Side-chain changes in a nanobody designed against a Bacillus YolD-like protein

The starting design is a 116-residue nanobody that sets its CDR1 and CDR3 loops against a largely helical face of a YolD-like family protein from Bacillus.

Target: MKFILPEHNEALRQLHLAKKIERLVLSPEQLEEFEYTIATAMSEDLALNFDLFDNRFVREITGKVGYVDHLRKEFKVKDDRGDTNFIRFADILNVKTP

Starting nanobody: EVQLQASGGGLVQAGGSLRLSCAASRSVLILRDFGWYRQAPGKQRELVASIDSGGSTNYPDSVKGRFAISRDNAENTVYLQMNSLKPEDTAVYYCNTLNLGDREFWGQGTQVTVSS

Modelled complex:
Amino acid sequence: MKFILPEHNEALRQLHLAKKIERLVLSPEQLEEFEYTIATAMSEDLALNFDLFDNRFVREITGKVGYVDHLRKEFKVKDDRGDTNFIRFADILNVKTP
Amino acid sequence: EVQLQASGGGLVQAGGSLRLSCAASRSVLILRDFGWYRQAPGKQRELVASIDSGGSTNYPDSVKGRFAISRDNAENTVYLQMNSLKPEDTAVYYCNTLNLGDREFWGQGTQVTVSS
């Protein structure tokens, strides 16, 4: 079996997207892993790739976290195009090094 | 989960100094605010120092000028330097932090006893 039918690939992709989108509330463990990843990147002045919830879809931003706002519950992130993005904690689905 | 461990308490003469340490089990200090609290017997727990992720500090009047909170992100530790100690500073001291979801994390207390 050398390849998968196109409709099977789409179904698998939709399951992966739905799984990501259905994570509306992070577990405490997931939140702490994201904190560790972000804290490490800030300490080393490294960019991060964020997968964000956007109305049932995943939106991606790559950039450096400049500061954290605990009152607004958001990060200020300067993306690789030089634009400032405000990323709400609740919208973060995943974060990783590029 | 982040675990906090407070240490450095003990018995000290009035006018003396102590330095408390609060070690976090994970490297998250750059993102977090931290606080030191104390509780004397029969009294409510009270904040005695706070430091935000940007390094801004705050103190109640009862300890201002005598206590100093600091952080060392590389050692993943928050400190409380306590100078000019008075018998009324006798209490169990606790450190705390909040995660990004406002869940509280408390260290075990460390006893500070200031004799006259």

Numbering runs sequentially along each chain. The nanobody's Ile30 and Leu31 cover a hydrophobic patch around the target's Ala39 and Met42, and its Leu100 meets the target's Phe75 and Phe89. Salt bridges join its Arg32 to the target's Glu32 and Glu35, and its Asp102 to the target's Lys73. All structures and binding effects here come from computation, not experiment. Each step changes the nanobody and is compared with the reference, the best design so far.

The first step changes Asp102 to Glu and Arg103 to Leu, both in CDR3. Asp102 pairs with the target's Lys73, while Arg103 only grazes its Pro28. Predicted affinity decreases. Glu102 keeps the salt bridge and Leu103 finds no lasting partner, so the contacts do not reveal which change is responsible.

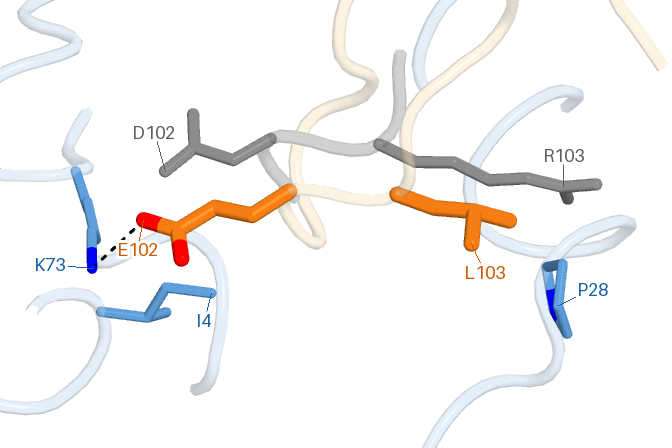
Asp102 to Glu and Arg103 to Leu near the target's Pro28 and Lys73, with old side chains gray, new ones orange and target residues blue. Throughout, dashed lines are the polar contacts of just the one model drawn; the text goes by what most predictions agree on, which may be fewer bonds.

Next, Ser53 in CDR2, which brushes the target's Val68 and His70, changes to Gln. Predicted binding is essentially unchanged. The longer side chain lies against the target's Tyr67 and Val68, but the added contact brings no evident benefit, and Ser53 stays.

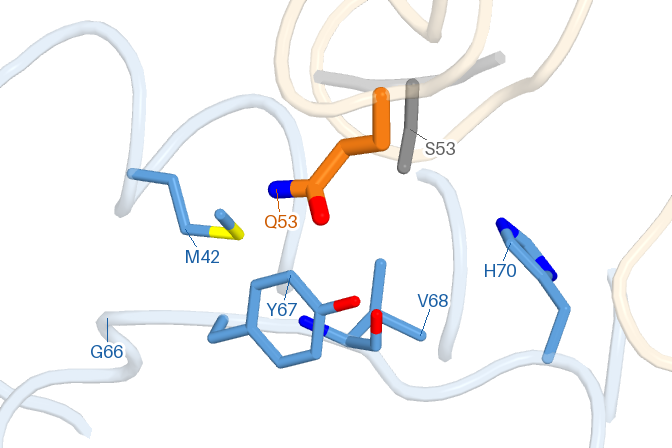
Ser53 to Gln near the target's Tyr67, Val68 and His70.

Leu29 to Ile in CDR1 and Asn58 to Tyr in CDR2 replace residues with no lasting target contact. Predicted affinity holds steady, and neither is kept. The new side chains also stay clear of the target, although the nanobody's Ser53 gains a hydrogen bond to the backbone of the target's Val68.

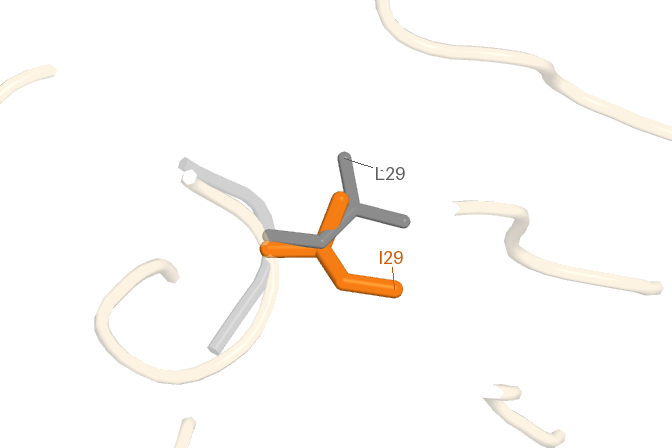
Leu29 to Ile, with no target residue near enough to be drawn.

The following step changes Ile30 to Met and Leu100 to Val. Ile30 rests against the target's Ala39 and Met42, and Leu100 against its Glu35, Phe75 and Phe89. The pair is predicted to weaken binding. Met30 shifts from Ala39 toward the target's Ser43, and the shorter Val100 meets the target's Leu31 but loses Phe75. Either change may spoil the hydrophobic fit, despite a new salt bridge from the nanobody's Arg103 to the target's Glu32.

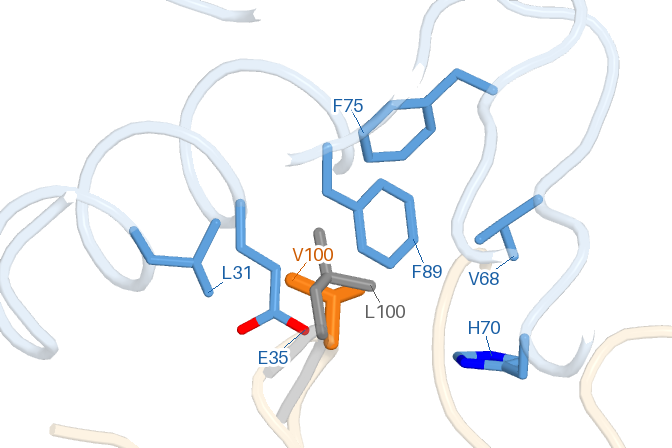
Leu100 to Val among the target's Leu31, Glu35, Phe75 and Phe89.

Arg26, a CDR1 residue lying against the target's Tyr36, changes to Leu. The design is predicted to bind about as well as the reference, which stands. Leu26 has no lasting target contact, suggesting that the Tyr36 contact contributes little.

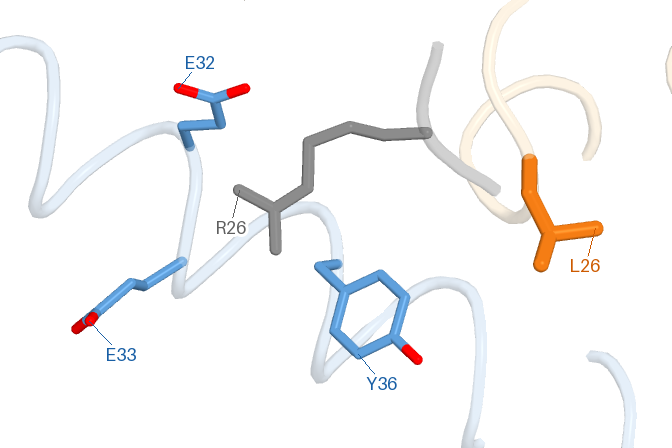
Arg26 to Leu near the target's Glu32, Glu33 and Tyr36.

Arg32 to Tyr is then combined with Leu98 to Ser. Arg32 forms salt bridges with the target's Glu32 and Glu35, while Leu98 in CDR3 makes no lasting contact. Predicted affinity increases, and this design becomes the reference. Tyr32 lies against Glu35 and hydrogen-bonds to it, while the nanobody's Arg26 leaves Tyr36 to form its own salt bridge with Glu35. Tyrosine may suit this spot by offering both a ring and a hydrogen-bond donor, though Ser98, still off the interface, could contribute indirectly.

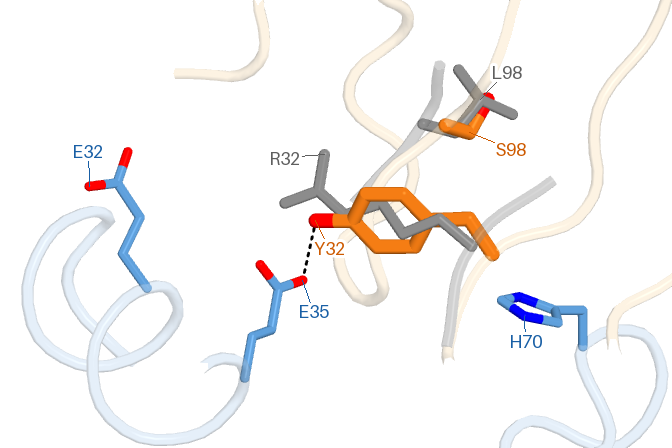
Arg32 to Tyr and Leu98 to Ser, with the target's Glu32, Glu35 and His70.

Ile30 to Gly and Asp102 to Pro alter the residues facing the target's Ala39 and Met42 and its Lys73, respectively. Together they are predicted to destabilize the complex severely. Gly30 hardly reaches the target, Pro102 has no lasting contact, and the nanobody's Val28 loses its contacts too. The likely cost is lost packing plus a lost salt bridge, though both replacements can also reshape a loop.

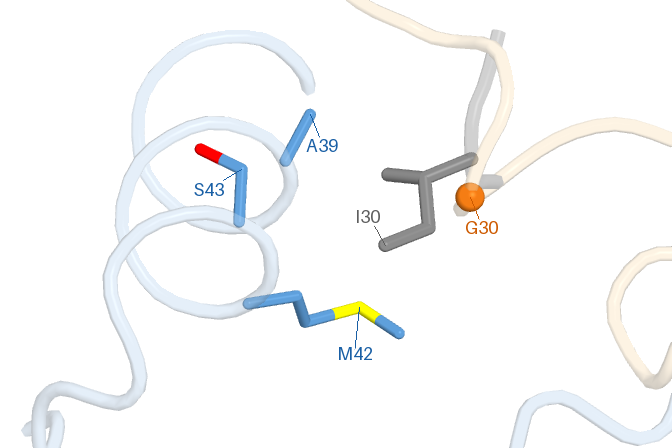
Ile30 to Gly beside the target's Ala39, Met42 and Ser43.

Another step changes Gly54, which skims the target's Tyr67 from CDR2, to Tyr, and Asp102, the partner of Lys73, to Glu. Predicted affinity decreases sharply. Tyr54 settles against Tyr67 and Glu102 retains the salt bridge, while the nanobody's Arg26 loses its bridge to the target's Glu35. These shifts hardly explain so large a drop; the loop may need glycine's flexibility, or glutamate may fit poorly.

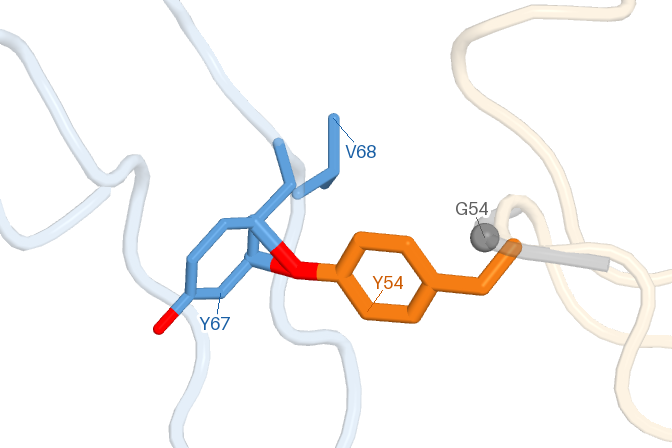
Gly54 to Tyr beside the target's Tyr67 and Val68.

Asp102 now changes to Phe, with the rest of the reference untouched. The aspartate's contact is its salt bridge to the target's Lys73. The change is predicted to diminish binding greatly, and the complex can no longer be modelled reliably. A bulky, uncharged ring cannot pair with lysine as a carboxylate does, which suggests that the small acidic residue is an anchor.

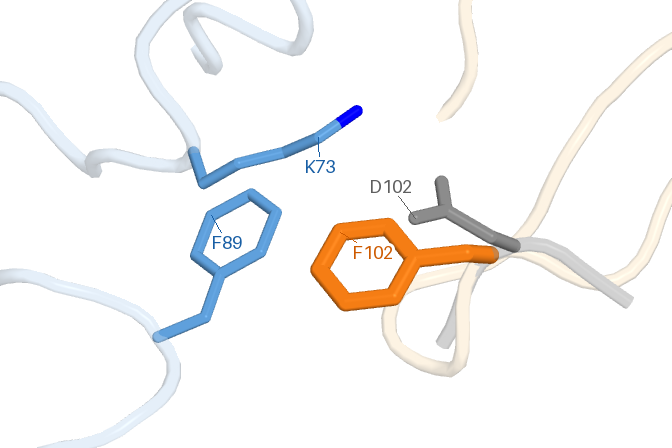
Asp102 to Phe near the target's Lys73 and Phe89.

Val28 in CDR1, which sits against the target's Glu35 and Ala39, changes to Arg. This is predicted to strengthen binding, and Arg28 joins the reference. It lies along the helix at the target's Ala39 and Ser43. The nanobody's Ile30 also gains the target's Ser43 and its Leu31 gains Phe75, while Arg26 lets go of the target's glutamates. Arg28 forms no salt bridge, so the benefit may come from better seating of the loop.

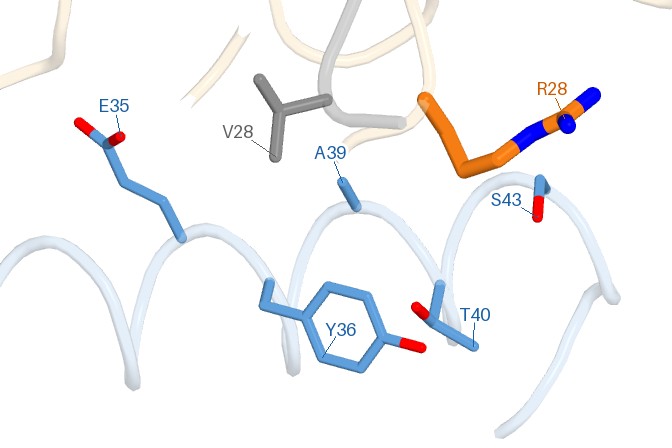
Val28 to Arg near the target's Glu35, Ala39 and Ser43.

Leu29 to Ile returns, this time with Ser53 to Ala. Leu29 has no lasting contact, and Ser53 hydrogen-bonds to the backbone of the target's Val68. The design is predicted to bind more tightly, and both changes are carried forward. Ile29 remains off the interface and Ala53 only brushes Val68, so the contacts leave the gain unexplained. Ile29 was earlier part of a neutral pair, but on a different reference, so Ala53 cannot take sole credit.

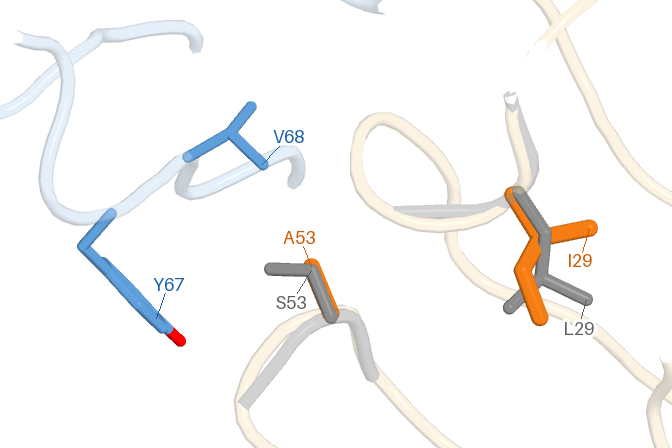
Ser53 to Ala and Leu29 to Ile, with the target's Tyr67 and Val68.

Ile30, now against the target's Met42 and Ser43, changes to Phe, while Tyr32, hydrogen-bonded to the target's Glu35, reverts to Arg. Predicted affinity decreases steeply, and no dependable binding geometry emerges. Since the starting design accommodated Arg32, crowding by the phenyl ring is a plausible cause, but this step does not isolate it.

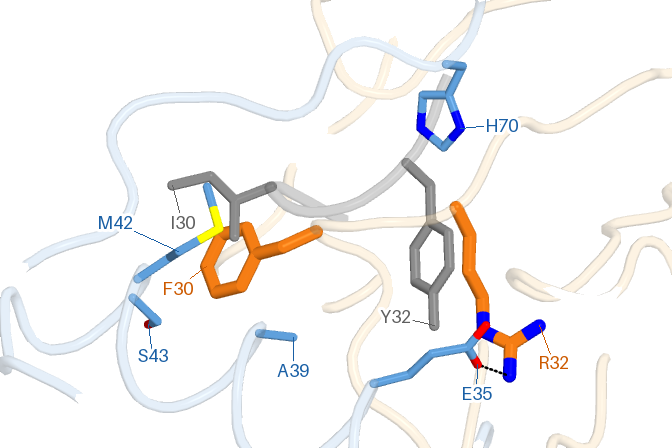
Ile30 to Phe and Tyr32 to Arg near the target's Glu35, Ala39, Met42 and Ser43.

Ile30 to Leu is paired with Asn99 to Phe. Ile30 touches the target's Met42 and Ser43, and Asn99 in CDR3 touches its Glu35. These changes are predicted to weaken binding greatly, again leaving the nanobody's placement uncertain. A large nonpolar ring may be unwelcome beside the glutamate, or position 30 may need isoleucine's particular branching.

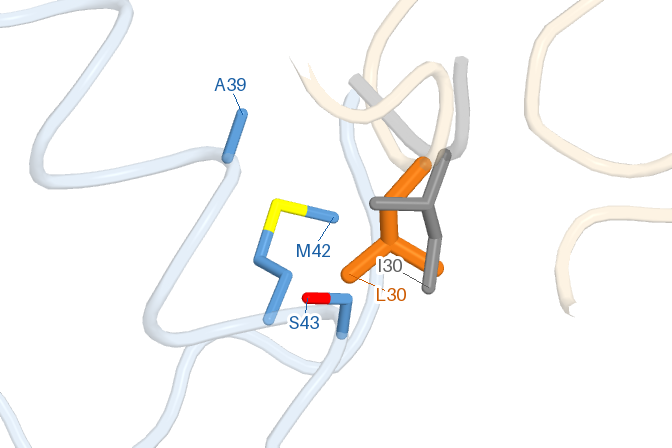
Ile30 to Leu, overlaid on the reference pose, near the target's Ala39, Met42 and Ser43.

Gly101 to Phe comes with Asp102 to Glu. Gly101 lightly touches the target's Leu31 and Glu35, and Asp102 pairs with its Lys73. The combination is predicted to diminish binding, even though Phe101 rests against the target's Leu31 and the salt bridge survives. Every design with Glu102 has fared worse, hinting that its extra length is unhelpful, but each carried a second change.

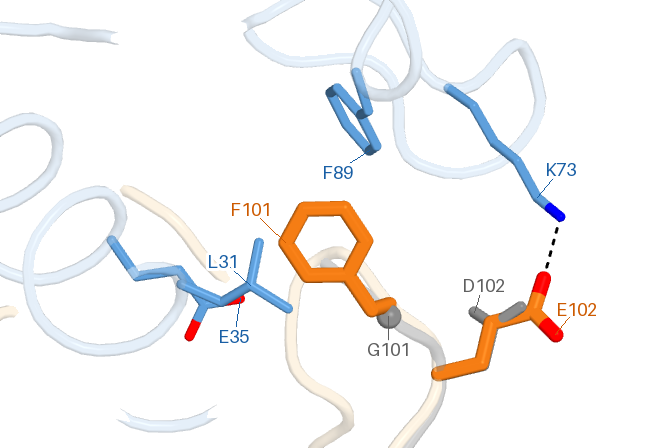
Gly101 to Phe and Asp102 to Glu near the target's Leu31, Glu35 and Lys73.

Arg28, lying along the target's Ala39 and Ser43, changes to Ile. The design is predicted to bind more weakly. Ile28 keeps Ala39 and meets the target's Tyr36, but both it and the nanobody's Ile30 lose Ser43. Like the original valine, isoleucine is short, branched and uncharged, which seems to suit this position less well.

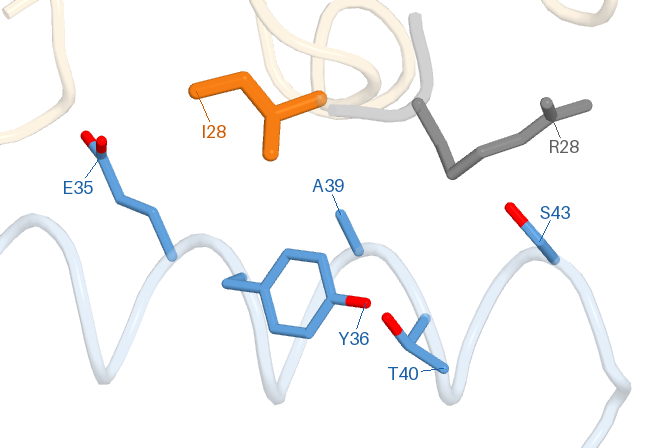
Arg28 to Ile near the target's Tyr36, Ala39 and Ser43.

The same Arg28, with its Ala39 and Ser43 contacts, then changes to Lys. Predicted affinity stays about level, and arginine is retained. Lys28 touches the target's Ala39 but not Ser43, so that contact appears dispensable. What the two residues share is length and positive charge, which may complement this acidic helix.

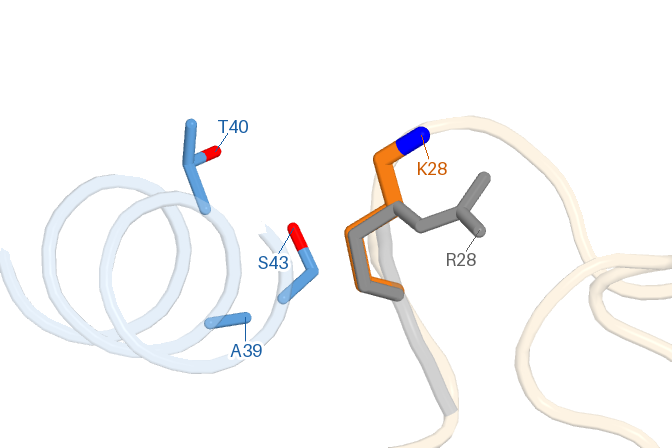
Arg28 to Lys near the target's Ala39, Thr40 and Ser43.

The best design overall carries Val28 to Arg, Leu29 to Ile, Arg32 to Tyr, Ser53 to Ala and Leu98 to Ser. It is predicted to bind far more tightly than the starting design, with a confidently modelled interface.

Final nanobody: EVQLQASGGGLVQAGGSLRLSCAASRSRIILYDFGWYRQAPGKQRELVASIDAGGSTNYPDSVKGRFAISRDNAENTVYLQMNSLKPEDTAVYYCNTSNLGDREFWGQGTQVTVSS

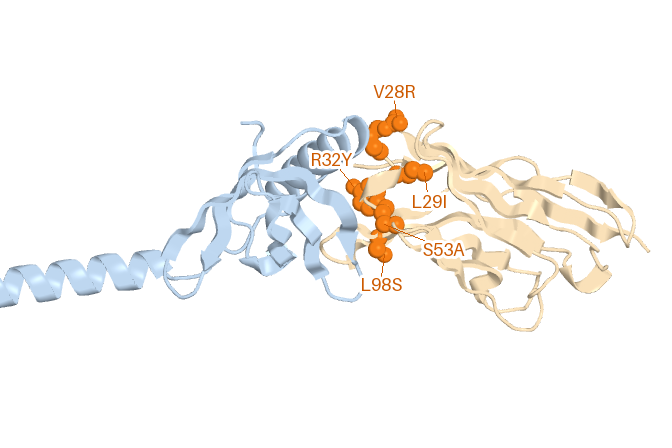
The final complex, with the target pale blue, the nanobody pale orange and side chains that differ from the start as orange spheres.

Against this target, the predictions favor a hydrophobic core with polar partners around it. The nanobody's Ile30, Leu31 and Leu100 cover the target's Ala39, Met42, Phe75 and Phe89. Asp102 supplies a short acidic partner for the target's Lys73, and Tyr32 a hydrogen bond to its Glu35. Position 28 does best with a long, basic side chain, Arg or Lys, over the target's Ala39. Alanine serves at position 53, alongside Ile29.

The clearest things to avoid are phenylalanine at position 102 and short, branched side chains at 28. Replacing Ile30, shortening Leu100, lengthening Asp102 or placing aromatic rings at 54, 99 or 101 also looks unfavorable, though each was tried only alongside another change. Added contact alone does not reliably raise predicted affinity.